The target is a CBS domain-containing protein from Desulfobacterales, possibly just one domain of it.

Target sequence: MESCKVKTVLMPFSSGVSLDYAVTPEDRLTHAVQLMLLYGINRIAVVKNGHPMGIVRLDDALEKLGLKKYV

Starting nanobody, numbered sequentially like the target: EVQLVESGGGLVQPGGSLRLSCAASGRIFSLGGMGWYRQAPGKGRELVAGILVSVDFAGYADSVKGRFTISRDNAKNTLYLQMNSLRPEDTAVYYCAFRKKFADSSSESSYDYWGQGTLVTVSS

Computed backbone of the complex, before any changes:
Amino acid sequence: MESCKVKTVLMPFSSGVSLDYAVTPEDRLTHAVQLMLLYGINRIAVVKNGHPMGIVRLDDALEKLGLKKYV
Amino acid sequence: EVQLVESGGGLVQPGGSLRLSCAASGRIFSLGGMGWYRQAPGKGRELVAGILVSVDFAGYADSVKGRFTISRDNAKNTLYLQMNSLRPEDTAVYYCAFRKKFADSSSESSYDYWGQGTLVTVSS
């Protein structure tokens, strides 16, 4: 949960996602969530060595961490 | 609809502390988010912190990380910003904002509701 890495929920890269806010596959998934919460965004870019690898979706990250809720 | 009223601003010396409140009226949706922004004199509006209303996680700008903390009182429908170790550069009008849903891509202009702002002055 807290030890989950970004790579566990990696999705294919989307051309609409900004590279100004990026994480790496080895970053903690909680870090990606905190950035998405700060910026109010549903998706964040995943980059390794300057190369776009994919994205993480906020909903998928919350579900993986056991934080997704029903409404 | 949501209405937001900030309070708790004031004059404080460097190193001091202040707690801002954002009282929300109306229904806060579980998918919605809240944020704190600030605008220093002659500067643009700057992102300070953000949360998802239903999740006990928060993101903080690097400039305030470790000094500022968001907390909630659900009974009072109020969001707090605890500001510790205040510095002159924290001087700004602080705004609370609410969004019904997060953006598909980054956008700072997508908040649905804004408070009126509360002035924080950090000076000797």

All structures and binding effects here are computed predictions, not measurements.

## Mutant 1

What does G59E/F102V/A103N/S107R do to the starting nanobody? In CDR3, F102 packs against target L37, G40, I41 and L58, A103 forms backbone hydrogen bonds with target G40 and N42, and S107 has no steady contact. G59, in CDR2, grazes target Q34, L37 and L38.

Predicted affinity is much lower, and no reliable pose emerges. Valine may be too small to replace the aromatic ring, though any of the mutations could contribute.

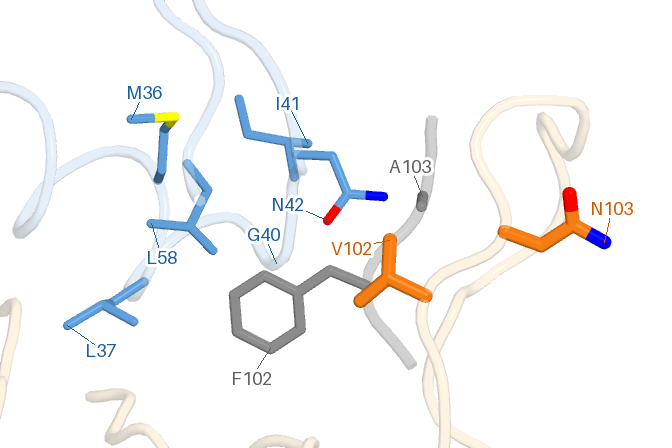
F102V/A103N laid onto the baseline pose near target L37, G40, I41 and N42, with old side chains gray, new ones orange and target residues blue. These views use one predicted model apiece and draw its polar contacts as dashes; the text goes by what most predictions agree on, which may be fewer bonds.

## Mutant 2

How does A58H/S105G fare? A58 in CDR2 brushes target Q34 and L37, and S105 in CDR3 brushes target G16 and I41.

The pair is predicted to weaken binding greatly, leaving the placement uncertain. Histidine may crowd the target helix, or glycine may loosen CDR3.

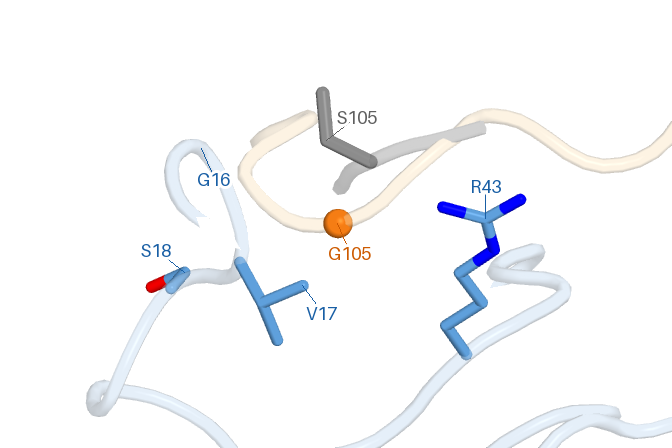
S105G near target G16, S18 and R43.

## Mutant 3

What comes of F57I/S106P? F57 in CDR2 lies against target T30, V33, Q34 and L67, while S106 rests on target Y21.

Predicted affinity is higher, and this becomes the baseline. I57 keeps those contacts except T30, and P106 adds target I41. Binder D104 gains a salt bridge with target R43, though binder V55 leaves target L67. Proline may steady CDR3 while supplying a nonpolar surface, but its share cannot be separated from isoleucine's.

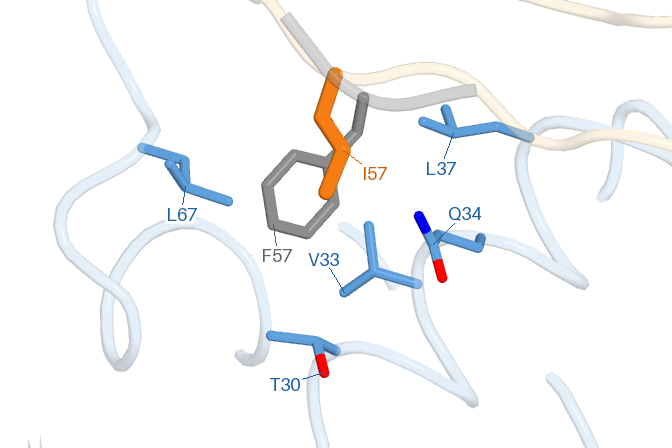
F57I near target T30, V33, Q34 and L67.

## Mutant 4

And L31A/A58S? L31 in CDR1 has no steady partner, while the backbone of A58 now hydrogen-bonds to target Q34.

This mutant is predicted to weaken binding. S58 only skims target Q34 and L37, and binder V55 shifts from target L62 to L67. A small displacement of CDR2 may be costing the hydrogen bond.

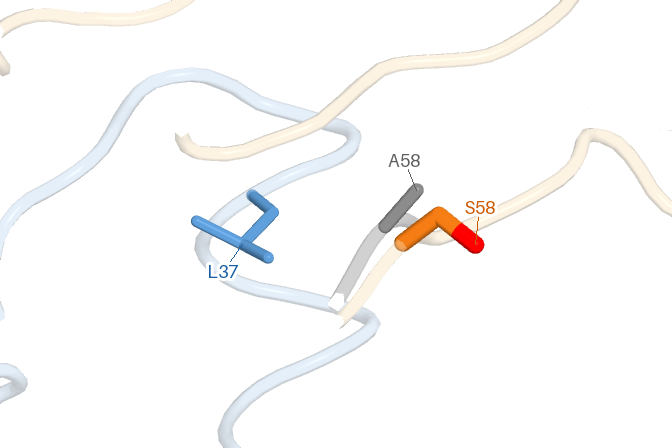
A58S beside target L37.

## Mutant 5

What happens with D56S/S109Y? D56 in CDR2 just reaches target K69, and S109 in CDR3 hydrogen-bonds to the backbone of target Y39 and G40.

Predicted affinity is lower. Neither new residue holds a steady contact, and tyrosine may be too bulky for the spot serine occupies.

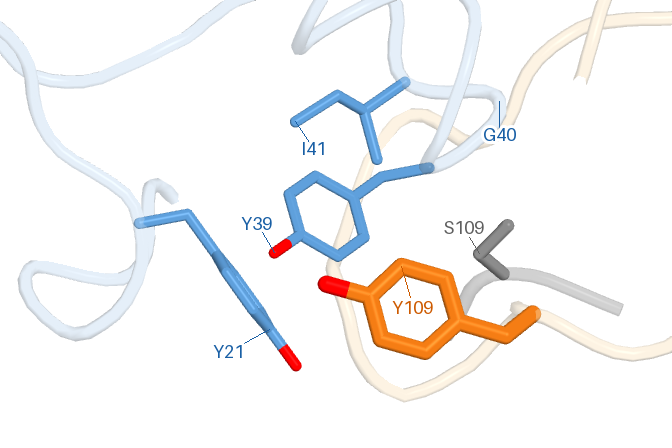
S109Y near target Y21, Y39 and G40.

## Mutant 6

What is the effect of L52M/V55L/A103G/S105T? In CDR2, L52 lightly touches target L37, L58 and L62, and V55 packs against target L62. A103 pairs with the target backbone at G40 and N42, and S105 grazes target G16 and I41.

Predicted affinity is about the same, so the baseline stays. L55 adds target L37, and G103 keeps the backbone bonds, which need no side chain. M52 and T105 remain marginal. Binder I57 loses target L67 and binder S109 its bond to target Y39, so gains and losses may cancel.

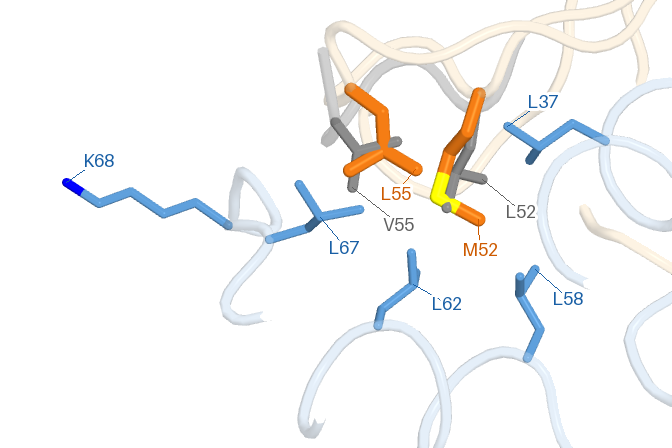
V55L/L52M near target L37, L58, L62 and L67.

## Mutant 7

Where does L31Q/L52P/D56L/S105T lead? L31 has no steady contact. L52 skims target L37, L58 and L62, D56 target K69, and S105 target G16 and I41.

Predicted affinity is far lower, with no dependable pose. Proline lacks a backbone NH and may distort CDR2, whereas S105T was tolerated in mutant 6.

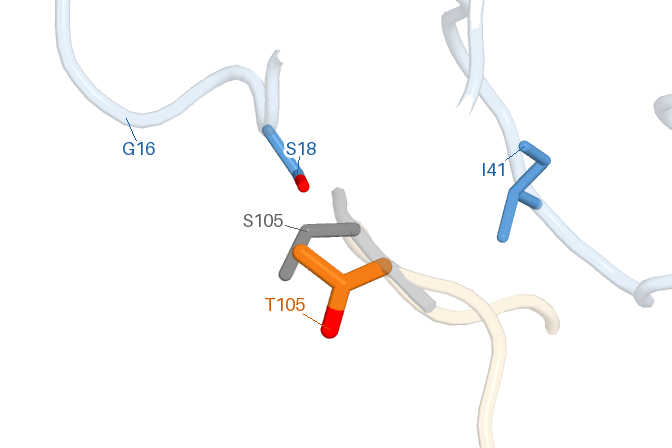
S105T near target G16, S18 and I41.

## Mutant 8

What about G59A/F102I? G59 sits close to target Q34, L37 and L38, and F102 packs against target L37, G40, I41, N42 and L58.

These mutations are predicted to weaken binding sharply, and the complex is no longer modelled with confidence. Isoleucine may not fill the space of a flat ring, or even a methyl group may be too much at binder position 59.

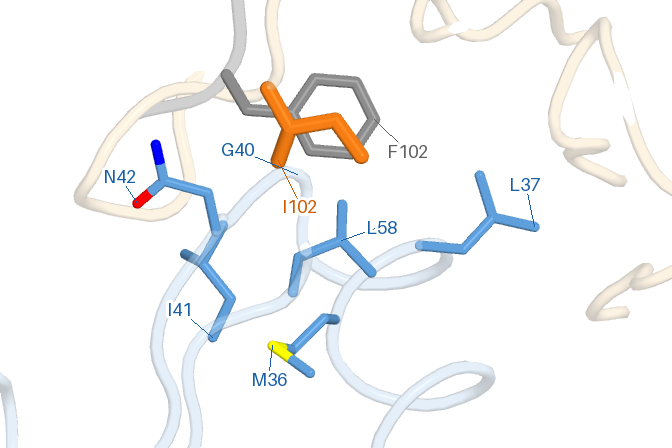
F102I near target L37, G40, I41 and L58.

## Mutant 9

What does L52M do alone? L52 makes only slight contact with target L37, L58 and L62.

It is predicted to strengthen binding and becomes the baseline. M52 packs against target L58 and L62, probably because its longer, unbranched side chain reaches farther into this hydrophobic patch. The other mutations in mutant 6 may have masked that benefit.

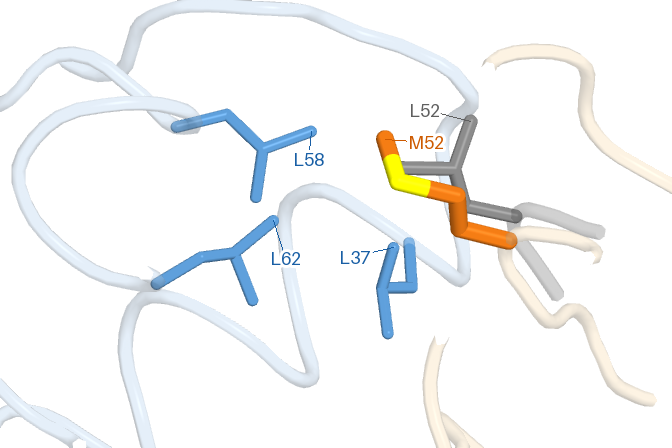
L52M near target L37, L58 and L62.

## Mutant 10

How does M52L/G59P/D104G/S105G compare? M52 rests on target L58 and L62, and D104 has a hydrogen bond to target N42 and a salt bridge to R43. G59 grazes target Q34, L37 and L38, and S105 target G16 and I41.

Predicted affinity is much lower, without a trustworthy pose. Besides undoing the methionine gain, the mutant may strain CDR2 with proline and slacken CDR3 with adjacent glycines.

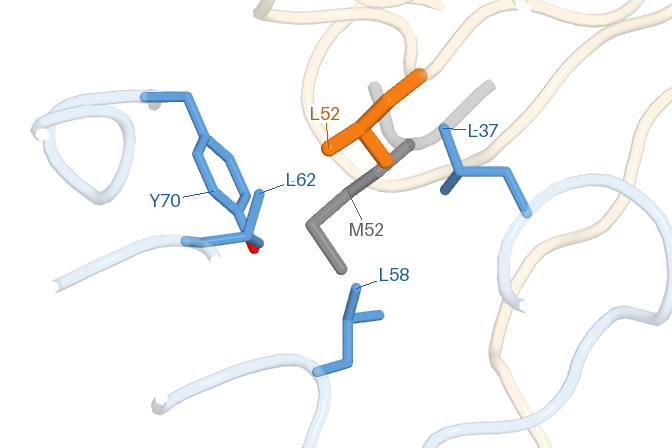
M52L near target L37, L58, L62 and Y70.

## Mutant 11

What follows from S30T/V55I/A58G/G59L? S30 in CDR1 brushes target V71, and V55 packs against target L62. The A58 backbone bonds to target Q34, with G59 close to the same helix.

The set is predicted to weaken binding severely, and its placement is unreliable. Leucine may not fit where glycine approaches the helix, although the other mutations cloud the cause.

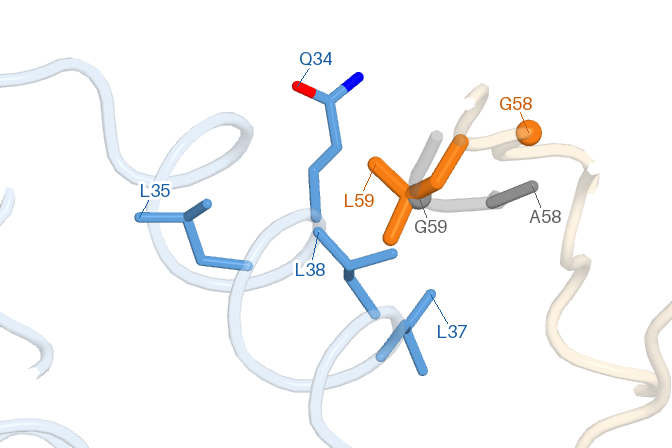
G59L/A58G near target Q34, L37 and L38.

## Mutant 12

What does V55M/G59S change? V55 contacts target L62, and G59 skims target Q34, L37 and L38.

Predicted affinity is far lower, and no convincing pose forms. Methionine may contribute, but every G59 replacement so far accompanies a large loss, suggesting little room there.

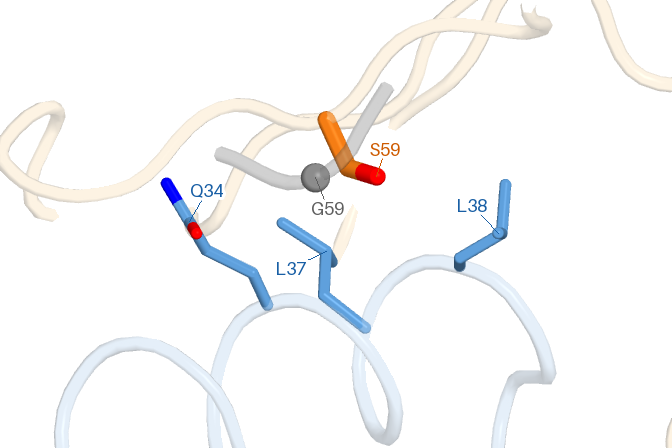
G59S near target Q34, L37 and L38.

## Mutant 13

How does L31G/S54G/V55L/E108D turn out? L31 and CDR3's E108 have no steady partners. In CDR2, S54 grazes target K69 and V55 packs against target L62.

Predicted affinity is higher, making this the baseline. L55 spans target L62 and L67, G54 brushes target K68, and G31 and D108 stay out of steady contact. Leucine's reach may help, though it is not tested alone. Binder S109 loses its bonds to target Y39 and G40, so these appear dispensable.

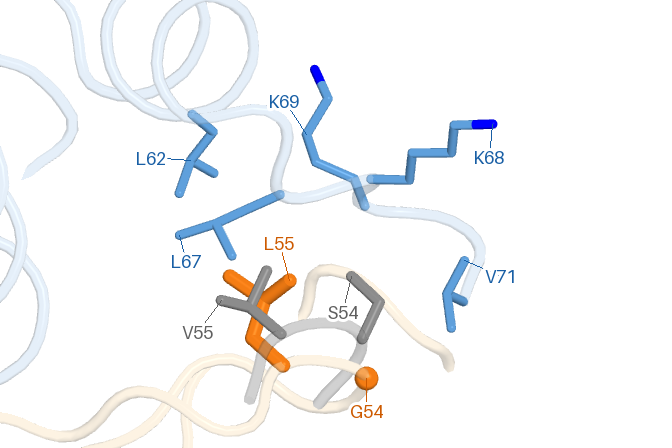
V55L/S54G near target L62, L67 and K68.

## Mutant 14

What results from G50L/I51L/S105T? In CDR2, G50 lightly touches target L37 and L38, and I51 target L37. S105 skims target G16 and I41.

The trio is predicted to weaken binding greatly, with no credible pose. A leucine replacing G50 may obstruct the approach of the target helix.

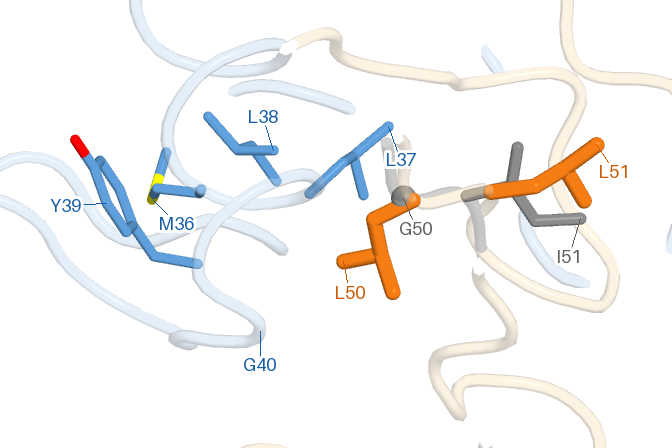
G50L/I51L laid onto the baseline pose near target L37, L38 and Y39.

## Mutant 15

And G54D/F102I/D104G/S105A? F102 nestles between target L37, the G40 to N42 loop and L58, while D104 bonds to target N42 and R43. G54 grazes target K68, and S105 target G16 and I41.

Predicted affinity is much lower, and the pose is uncertain. As in mutants 1 and 8, losing the phenylalanine ring is a plausible cause, but not an isolated one.

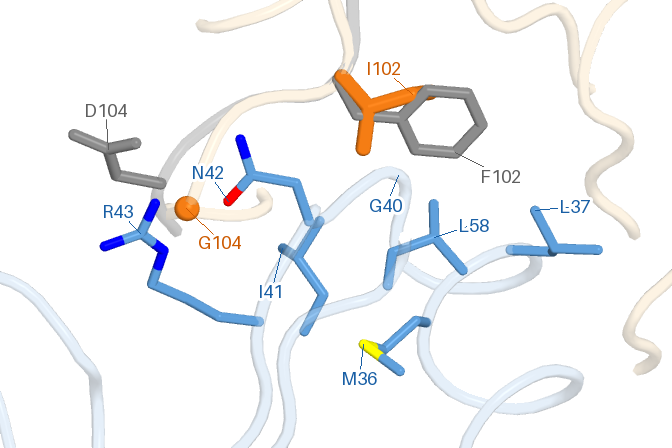
F102I/D104G near target L37, I41, N42 and R43.

## Mutant 16

What does S30A/G59D/D104N bring? S30 now has no steady contact, G59 lies close to target Q34, L37 and L38, and D104 engages target N42 and R43.

Predicted affinity is far lower. D59 presses against target Q34, and A30 brushes target L67, K69 and Y70. N104 keeps the hydrogen bond but lacks the charge for a salt bridge, and binder L47 loses target Y39. Aspartate wedged beside the helix may be shifting the interface unfavorably.

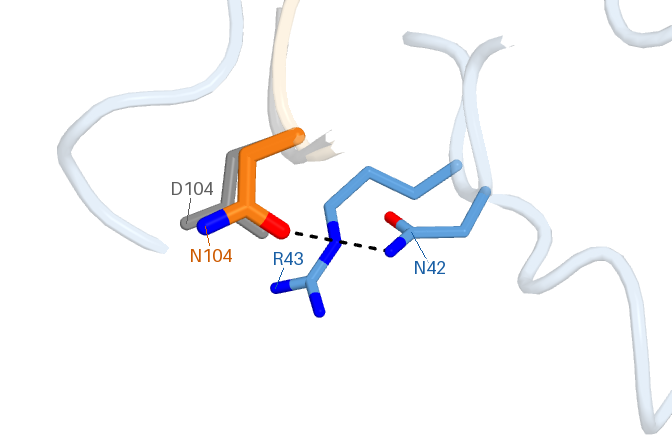
D104N near target N42 and R43.

## Mutant 17

What happens with I57T/D104W? I57 packs against target V33 and Q34, and D104 bonds to target N42 and R43.

This pair is predicted to weaken binding markedly, yielding no reliable pose. Threonine offers the helix less nonpolar surface, and tryptophan may be too large beside the target loop.

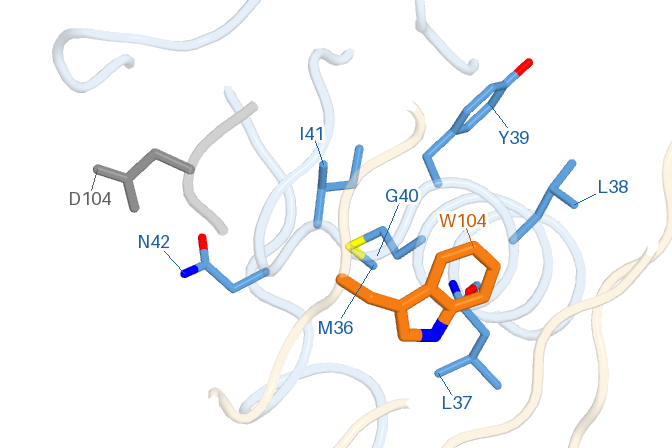
I57T/D104W's tryptophan laid onto the baseline pose near target G40, I41 and N42.

## Mutant 18

How does G33N/D56S/D104T fare? G33 in CDR1 and D56 have no steady contacts, while D104 holds its hydrogen bond to target N42 and salt bridge to R43.

Predicted affinity is higher, and this becomes the baseline. T104 packs against target R43, N33 grazes target L37 and G40, and S56 has no steady partner. Binder M52 and L55 both gain target V71, while binder F102 loses its backbone bond to target N42. The added hydrophobic packing may outweigh the lost polar bonds, though no single mutation can be credited.

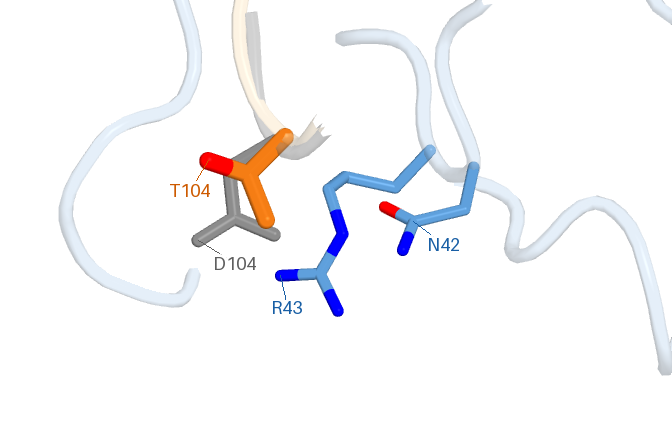
D104T near target N42 and R43.

## What the predictions favor

Mutant 18 is the best design overall, with a confidently modelled interface and much higher predicted affinity than the start. It carries L31G/G33N/L52M/S54G/V55L/D56S/F57I/D104T/S106P/E108D.

Final sequence: EVQLVESGGGLVQPGGSLRLSCAASGRIFSGGNMGWYRQAPGKGRELVAGIMVGLSIAGYADSVKGRFTISRDNAKNTLYLQMNSLRPEDTAVYYCAFRKKFATSPSDSSYDYWGQGTLVTVSS

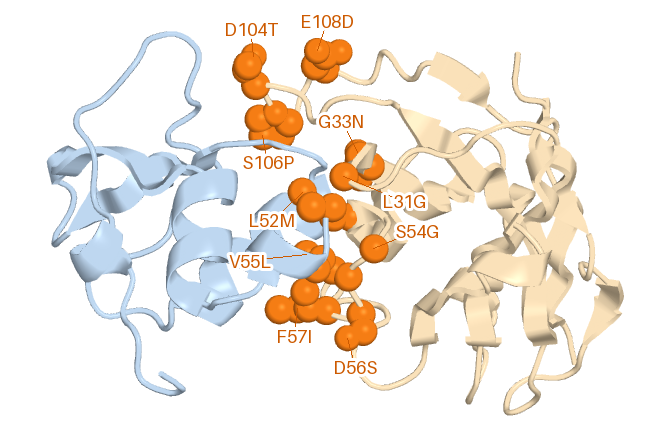
The final complex, with the target pale blue, the binder pale orange and side chains that differ from the start as orange spheres.

The predictions favor nonpolar CDR2 side chains long enough to cover target L58, L62, Y70 and V71. Methionine at binder position 52 has the most direct support, with leucine at 55 beside it. Along the neighboring target helix, binder I57 and the backbone of A58 meet target Q34, while framework L47 covers target L38 and Y39.

In CDR3, they favor phenylalanine at 102 against target L37, I41 and L58, and a small residue at 103 whose backbone pairs with target G40 and N42. Binder R99 also hydrogen-bonds to target G40, and P106 packs against target Y21, Y39 and I41. Compact threonine serves at 104, so a salt bridge to target R43 appears optional.

The changes to avoid, although seen only in combinations, are any side chain at binder G59, bulk at G50, A58 or position 104, proline at 52, and valine or isoleucine in place of F102.